A binder for this site on a bacterial addiction module toxin of the RelE/StbE family faces a surface of mixed chemistry. Aromatic and aliphatic side chains, which favor burial, lie among lysines and glutamates, which are costly to remove from water without a polar partner. The binder here is a nanobody.

Target sequence: MEVAFSKSFKKEFSKRIKSTPSEKEFWTKLEIFIADPFHQLLKTHKLSGKLKGLWSFSVEYDVRVIFYITKDKPKKAVFVDIGTHHEVY

Starting nanobody: QVQLVESGGGLVQAGGSLRLSCAASGYSSSILLIGWFRQAPGKEREGVAAMPGRAGLTLYADSVKGRFTISRDKGKNTVYLQMDSLKPEDTATYYCAAVEAAGLFELFTHWGQGTQVTVSS

Folding the sequences together gives this model.
Amino acid sequence: MEVAFSKSFKKEFSKRIKSTPSEKEFWTKLEIFIADPFHQLLKTHKLSGKLKGLWSFSVEYDVRVIFYITKDKPKKAVFVDIGTHHEVY
Amino acid sequence: QVQLVESGGGLVQAGGSLRLSCAASGYSSSILLIGWFRQAPGKEREGVAAMPGRAGLTLYADSVKGRFTISRDKGKNTVYLQMDSLKPEDTATYYCAAVEAAGLFELFTHWGQGTQVTVSS
Repeated sequence: MEVAFSKSFKKEFSKRIKSTPSEKEFWTKLEIFIADPFHQLLKTHKLSGKLKGLWSFSVEYDVRVIFYITKDKPKKAVFVDIGTHHEVY
Repeated sequence: QVQLVESGGGLVQAGGSLRLSCAASGYSSSILLIGWFRQAPGKEREGVAAMPGRAGLTLYADSVKGRFTISRDKGKNTVYLQMDSLKPEDTATYYCAAVEAAGLFELFTHWGQGTQVTVSS
């Protein structure tokens, strides 16, 4: 899976994740995501409500990445938010 | 720059084995993942096996689990794909690929030229 990072993702990553224990876990899960975005360890699923059309995968307990998948060929996953359940929902 | 050269492809009878090699030059700690992909004529490219740098596990497509093994020789910067119990449906061009974090949030995929594997009945 090809991955792109939005300006909003980079901003929230720097604010919420950078220099925390979750930073290392993010890079570990990104490696798995690139190889298989639907690997069971990621618990990837579609979102509903105000986040309809977006997807979520788990970095660690309570920390998630929010992304969408483009219709391009090859498809890209565009990361748009990261944080705890309260921060991203 | 990371450069990847595949070798070890060829013609083999069903039930046989092959070992593919991927020689990596310019390898660094910025590589997030290295793996094998394959593409048969008229089909989309599919992932076969991967070694994440940090995750400490190997990943396999369901169609090759138990038959294929990815491994690495750090002394030679070489990644291998051992392919056992080969089937005609394994016939494809096999590519080595590496994903590099070239900078913060800058990902780039390096591809080898590919090596042909043909499995006859």

Numbering is sequential along each chain and follows no antibody scheme. All structures and outcomes below are computed predictions, untested by experiment.

At the start, the binder's L32 in CDR1 and residues 52 to 55 in CDR2 gather around E31 on a target helix. In CDR3, F105 lies against the target's F5, F9, K10 and F13, while V99 meets the target's I34. Each mutant is built on and compared with the best design so far, called the template.

## Mutant 1: L107V

For L107V, the prediction is reduced binding. Leucine at this CDR3 position reaches both V3 and F5 on a target strand, whereas valine keeps only F5. The shorter side chain probably covers less of this nonpolar patch, and a new contact between binder L57 and target I32 does not make up for it. L107 stays.

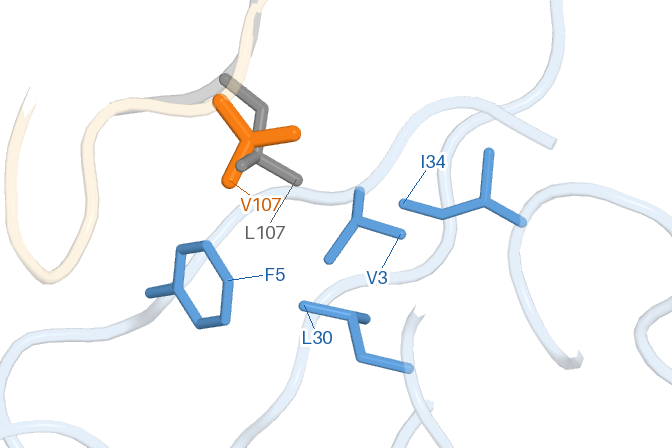
L107V near target V3, F5, L30 and I34, with the old side chain in gray, the new one in orange and target residues in blue. Each close-up shows one of several predicted models, with close polar atoms joined by dashes; some don't hold up in repeat predictions, and the text doesn't count them.

## Mutant 2: G53S

The modelled affinity of G53S improves on the template. This CDR2 residue makes a backbone hydrogen bond to target E31 both before and after, so the contacts do not explain the gain. Serine is less flexible than glycine and may help hold the loop in its binding shape. G53S enters the template.

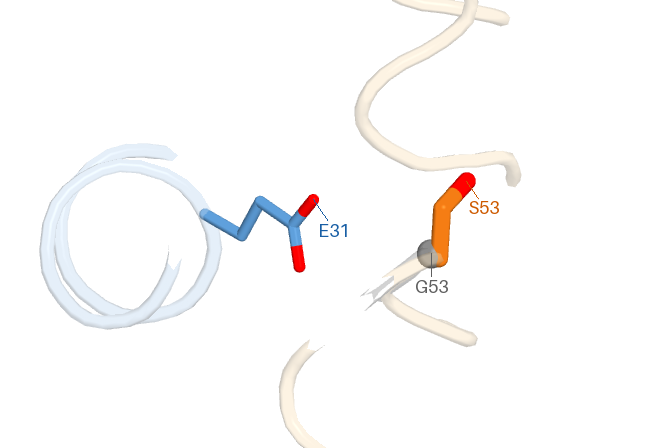
G53S beside target E31.

## Mutant 3: L32V and L59E

Should L32V and L59E be adopted, the target is expected to be held far more weakly. Binder residue 32 still touches target E31. In CDR2, L59 rests against target I32, A35 and H39; glutamate gives up I32 and, although it hydrogen bonds to H39, comes close to target D36. Repulsion between the carboxylates is a plausible cost, but neither mutation is tested alone. Both are dropped.

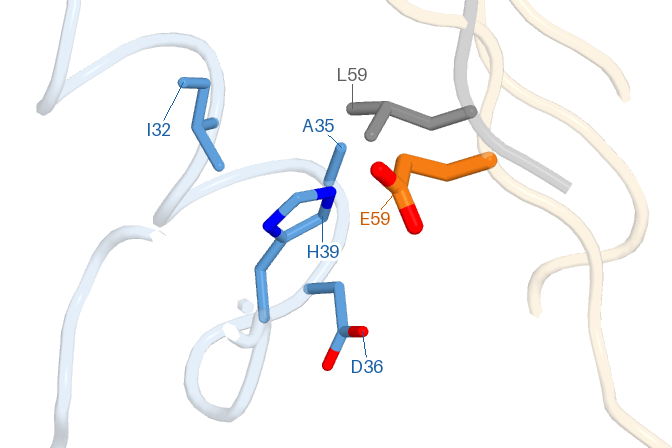
L59E with target I32, A35, D36 and H39.

## Mutant 4: G56D, L104E and F108K

Next come G56D, L104E and F108K, and the predicted call is enhanced binding. In CDR3, L104 only grazes target W27, while its replacement forms a salt bridge with target K18, despite lying near target E23. Binder positions 56 and 108 have no steady target contact before or after. The salt bridge is the most visible explanation, though the three effects cannot be separated. All three mutations are carried forward.

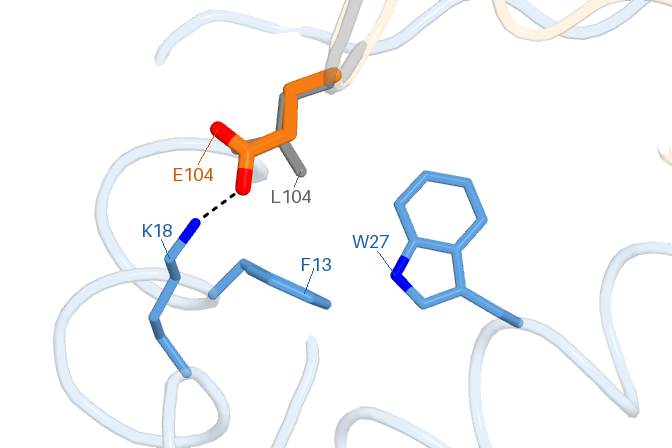
L104E with target F13, K18 and W27.

## Mutant 5: L32Y, P52I and F105L

With L32Y, P52I and F105L, computed affinity falls far below that of the template. The tyrosine meets target W27 and E31, the isoleucine adds target I32, and L105 keeps the phenylalanine's partners while adding target F26. Meanwhile, binder A55 loses its backbone hydrogen bond to E31. The bulkier residues may displace CDR2, or leucine may fill the aromatic patch less well; touching more residues need not mean fitting better. The template is unchanged.

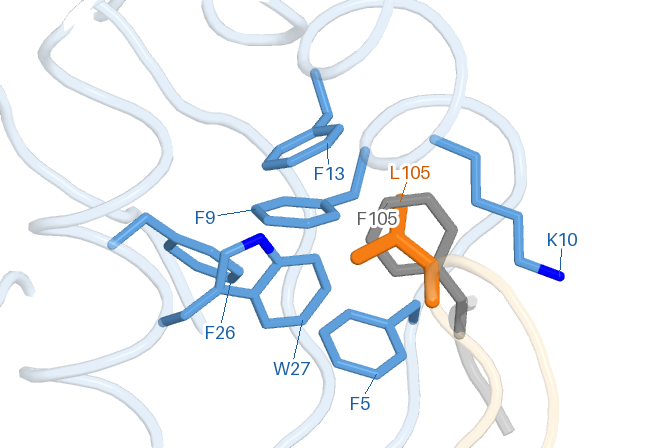
F105L among target F5, F9, K10, F13, F26 and W27.

## Mutant 6: L32I

With L32I in place, the target is predicted to be held about as tightly as before. Leucine brushes target L30, E31 and I34, while isoleucine settles against E31. Binder S53 also gains a hydrogen bond to E31, but these adjustments bring no clear benefit, and the mutation is set aside.

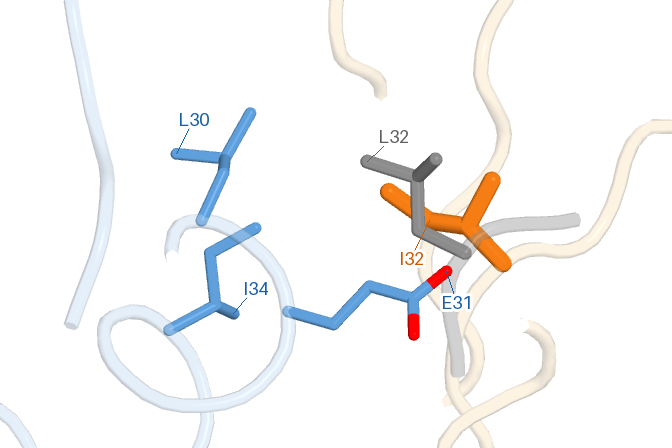
L32I near target L30, E31 and I34.

## Mutant 7: L32P, L59S and V99H

For L32P, L59S and V99H, the prediction is greatly reduced binding. Proline has no steady target contact, serine keeps target H39 but loses A35, and histidine stays on target I34. Binder R54 also loses its contact with target W27 and its backbone hydrogen bond to E31, though it pairs with target E25. Proline may distort CDR1, and the other two mutations put polar groups against nonpolar surface, so several causes are possible. None is kept.

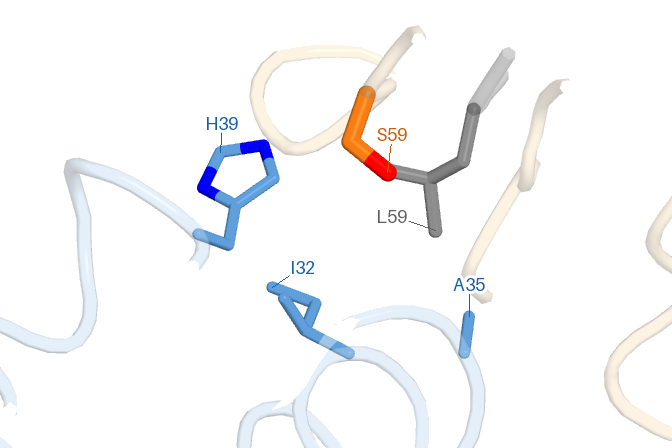
L59S with target I32, A35 and H39.

## Mutant 8: L32I and P52L

The modelled affinity of L32I with P52L shows no real departure from the template. Both new side chains touch target E31, and L52 extends to target I32. However, the salt bridge from binder R54 to E31 disappears, as does the contact from binder L59 to target A35. Gains and losses may roughly cancel, and the template stands.

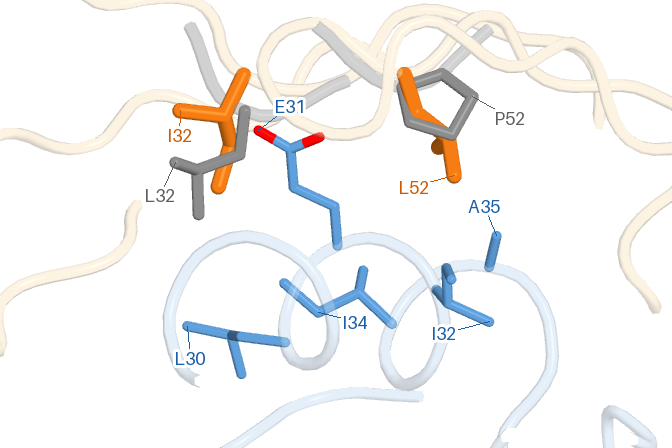
L32I and P52L along target L30, E31, I32, I34 and A35.

## Mutant 9: L33R

Should L33R be adopted, the predicted hold on the target becomes far weaker. This CDR1 position touches target I34 with either side chain, but arginine brings a large, charged group to a nonpolar neighbor. In CDR2, A55 loses its backbone hydrogen bond to target E31 and R54 leaves target T28, suggesting that the disturbance spreads to the adjacent loop. L33 stays.

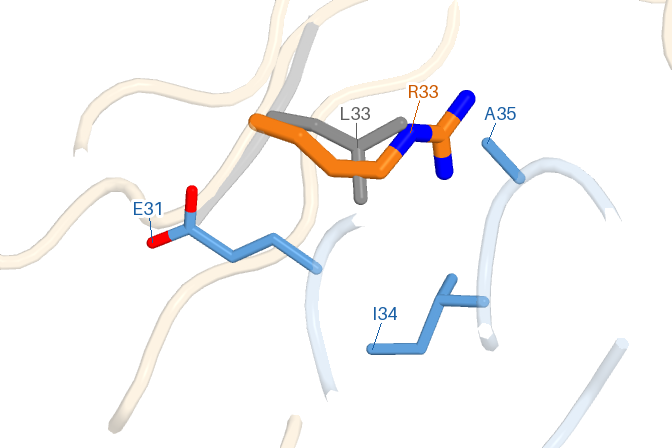
L33R near target E31, I34 and A35.

## Mutant 10: A55K

Turning to A55K, the predicted call is reduced binding. Alanine sits against target I32 and makes a backbone hydrogen bond to E31. Lysine loses both interactions and touches target T28 instead. A small side chain probably lets this part of CDR2 approach the helix closely enough for its backbone to bond. The template keeps alanine.

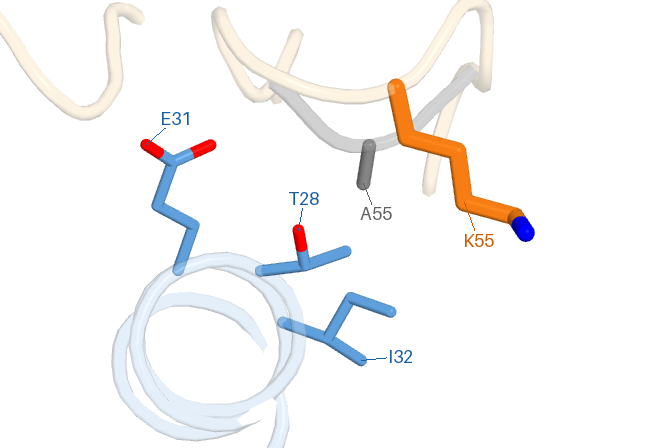
A55K with target T28, E31 and I32.

## Mutant 11: A55T and F105M

For A55T with F105M, computed affinity declines from the template. Threonine, like lysine, loses the bond to target E31 and the contact with target I32. Methionine reaches the same target residues as F105 but lacks its flat, rigid ring. The salt bridge between binder E104 and target K18 also disappears. Either mutation could be responsible, and neither is retained.

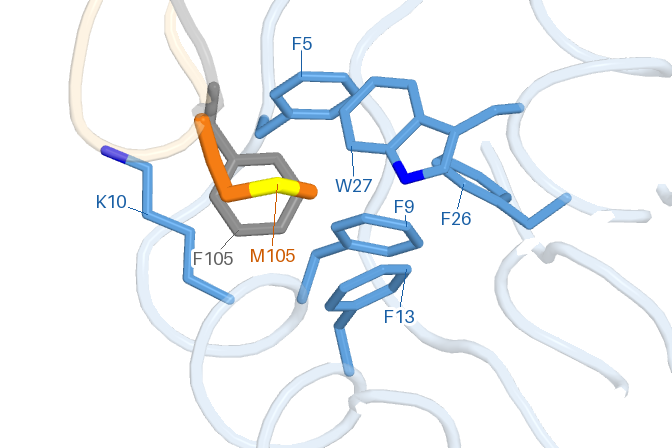
F105M among target F5, F9, K10, F13, F26 and W27.

## Mutant 12: L32I and L57K

With L32I and L57K in place, the target is expected to be held more tightly. The isoleucine only skims target E31 and I34, and in CDR2 the lysine gives up the leucine's contact with target I32. Elsewhere, binder S53 gains a hydrogen bond to E31, and framework residue E44 meets target K75.

Because L32I alone makes little difference on this same template, L57K seems to matter, by itself or in combination. Its contacts do not show why, although a solvent-facing lysine might favorably offset the binder's neighboring D56. Both mutations join the template.

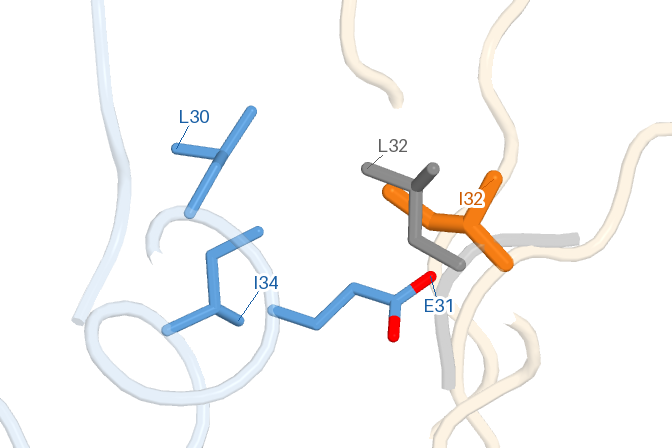
L32I beside target L30, E31 and I34.

## Mutant 13: F105D

For F105D, the prediction is sharply reduced binding. Phenylalanine lies against target F5, F9, K10, F13 and W27, while aspartate retains only K10. This single mutation gives the clearest evidence about the position: a short, charged side chain presumably leaves the aromatic cluster uncovered and is itself costly to bury. F105 stays.

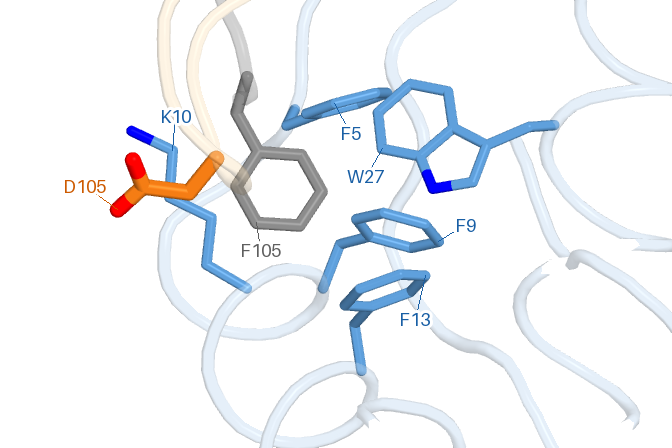
F105D with target F5, F9, K10, F13 and W27.

## Mutant 14: P52L

The modelled affinity of P52L is about level with the template. Leucine again adds target I32 to the existing contact with E31, while binder S53 loses a hydrogen bond to E31 and R54 leaves target T28. As in mutant 8, the extra packing seems to be traded against neighboring interactions. Proline is kept.

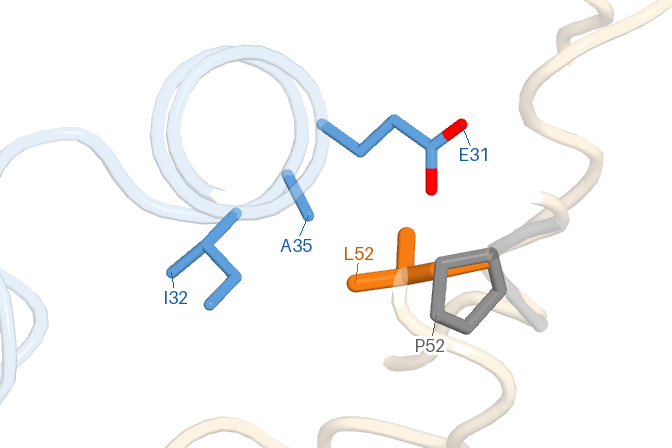
P52L near target E31, I32 and A35.

## Mutant 15: E106H

Should E106H be adopted, the target is predicted to be held about equally tightly. Although this CDR3 position lies between the binder's F105 and L107, neither glutamate nor histidine makes steady contact with the target, which probably explains the tolerance. The template does not change.

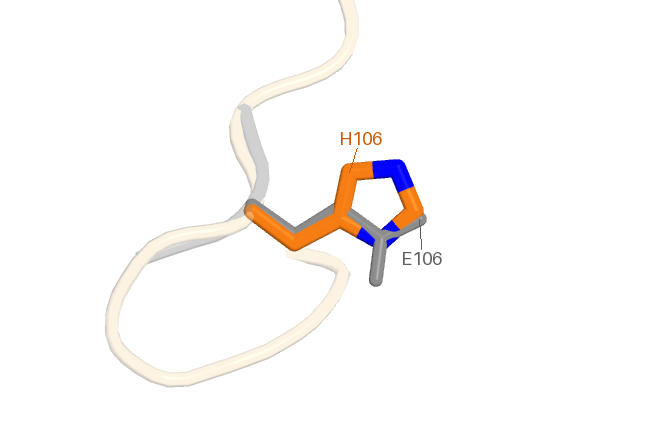
E106H on the binder, with no target residue close enough to be drawn.

## Mutant 16: S28T

For S28T, the predicted call is essentially unchanged binding. This CDR1 residue has no lasting target contact as either serine or threonine, so the added methyl group appears to have nothing to engage. The mutation is not kept.

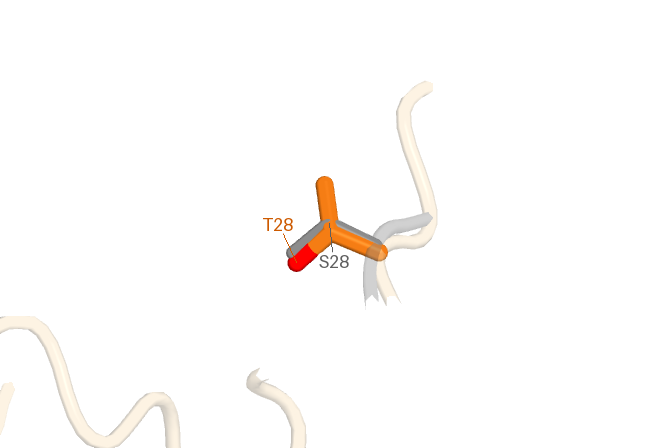
S28T on the binder, with no target residue near enough to show.

## What this target wants from a binder

The best design is mutant 12, which carries L32I, G53S, G56D, L57K, L104E and F108K. It is predicted to bind far better than the starting nanobody, and its interface is modelled with confidence.

Final sequence: QVQLVESGGGLVQAGGSLRLSCAASGYSSSIILIGWFRQAPGKEREGVAAMPSRADKTLYADSVKGRFTISRDKGKNTVYLQMDSLKPEDTATYYCAAVEAAGEFELKTHWGQGTQVTVSS

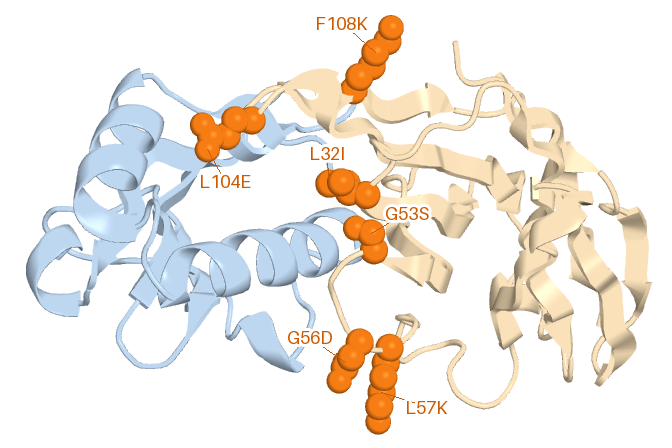
The whole final complex, with the target in pale blue, the binder in pale orange and side chains that differ from the start as orange spheres.

The predictions favor a binder that covers the target's aromatic cluster with CDR3. Phenylalanine is the preferred residue at binder position 105: aspartate fares far worse, and leucine and methionine appear only in losing combinations. Nearby, leucine suits position 107 better than valine.

Along the target helix bearing E31, the predictions favor a close approach by CDR2, with hydrogen bonds from the binder's S53, R54 and a small A55. Nonpolar residues at binder positions 33, 59 and 99 complete the packing, although the evidence for the last two comes from combined mutations.

Charge appears better placed at the margins, where binder E104 pairs with target K18, binder E44 pairs with target K73, and the binder's D56, K57 and K108 make no steady contact. Binder positions 32, 52, 106 and 28 tolerate isoleucine, leucine, histidine and threonine, respectively. The changes to avoid, on these predictions, are shortening the nonpolar anchors, enlarging residue 55, putting charge at 33 or 105, and probably placing an acid at 59 beside the target's D36.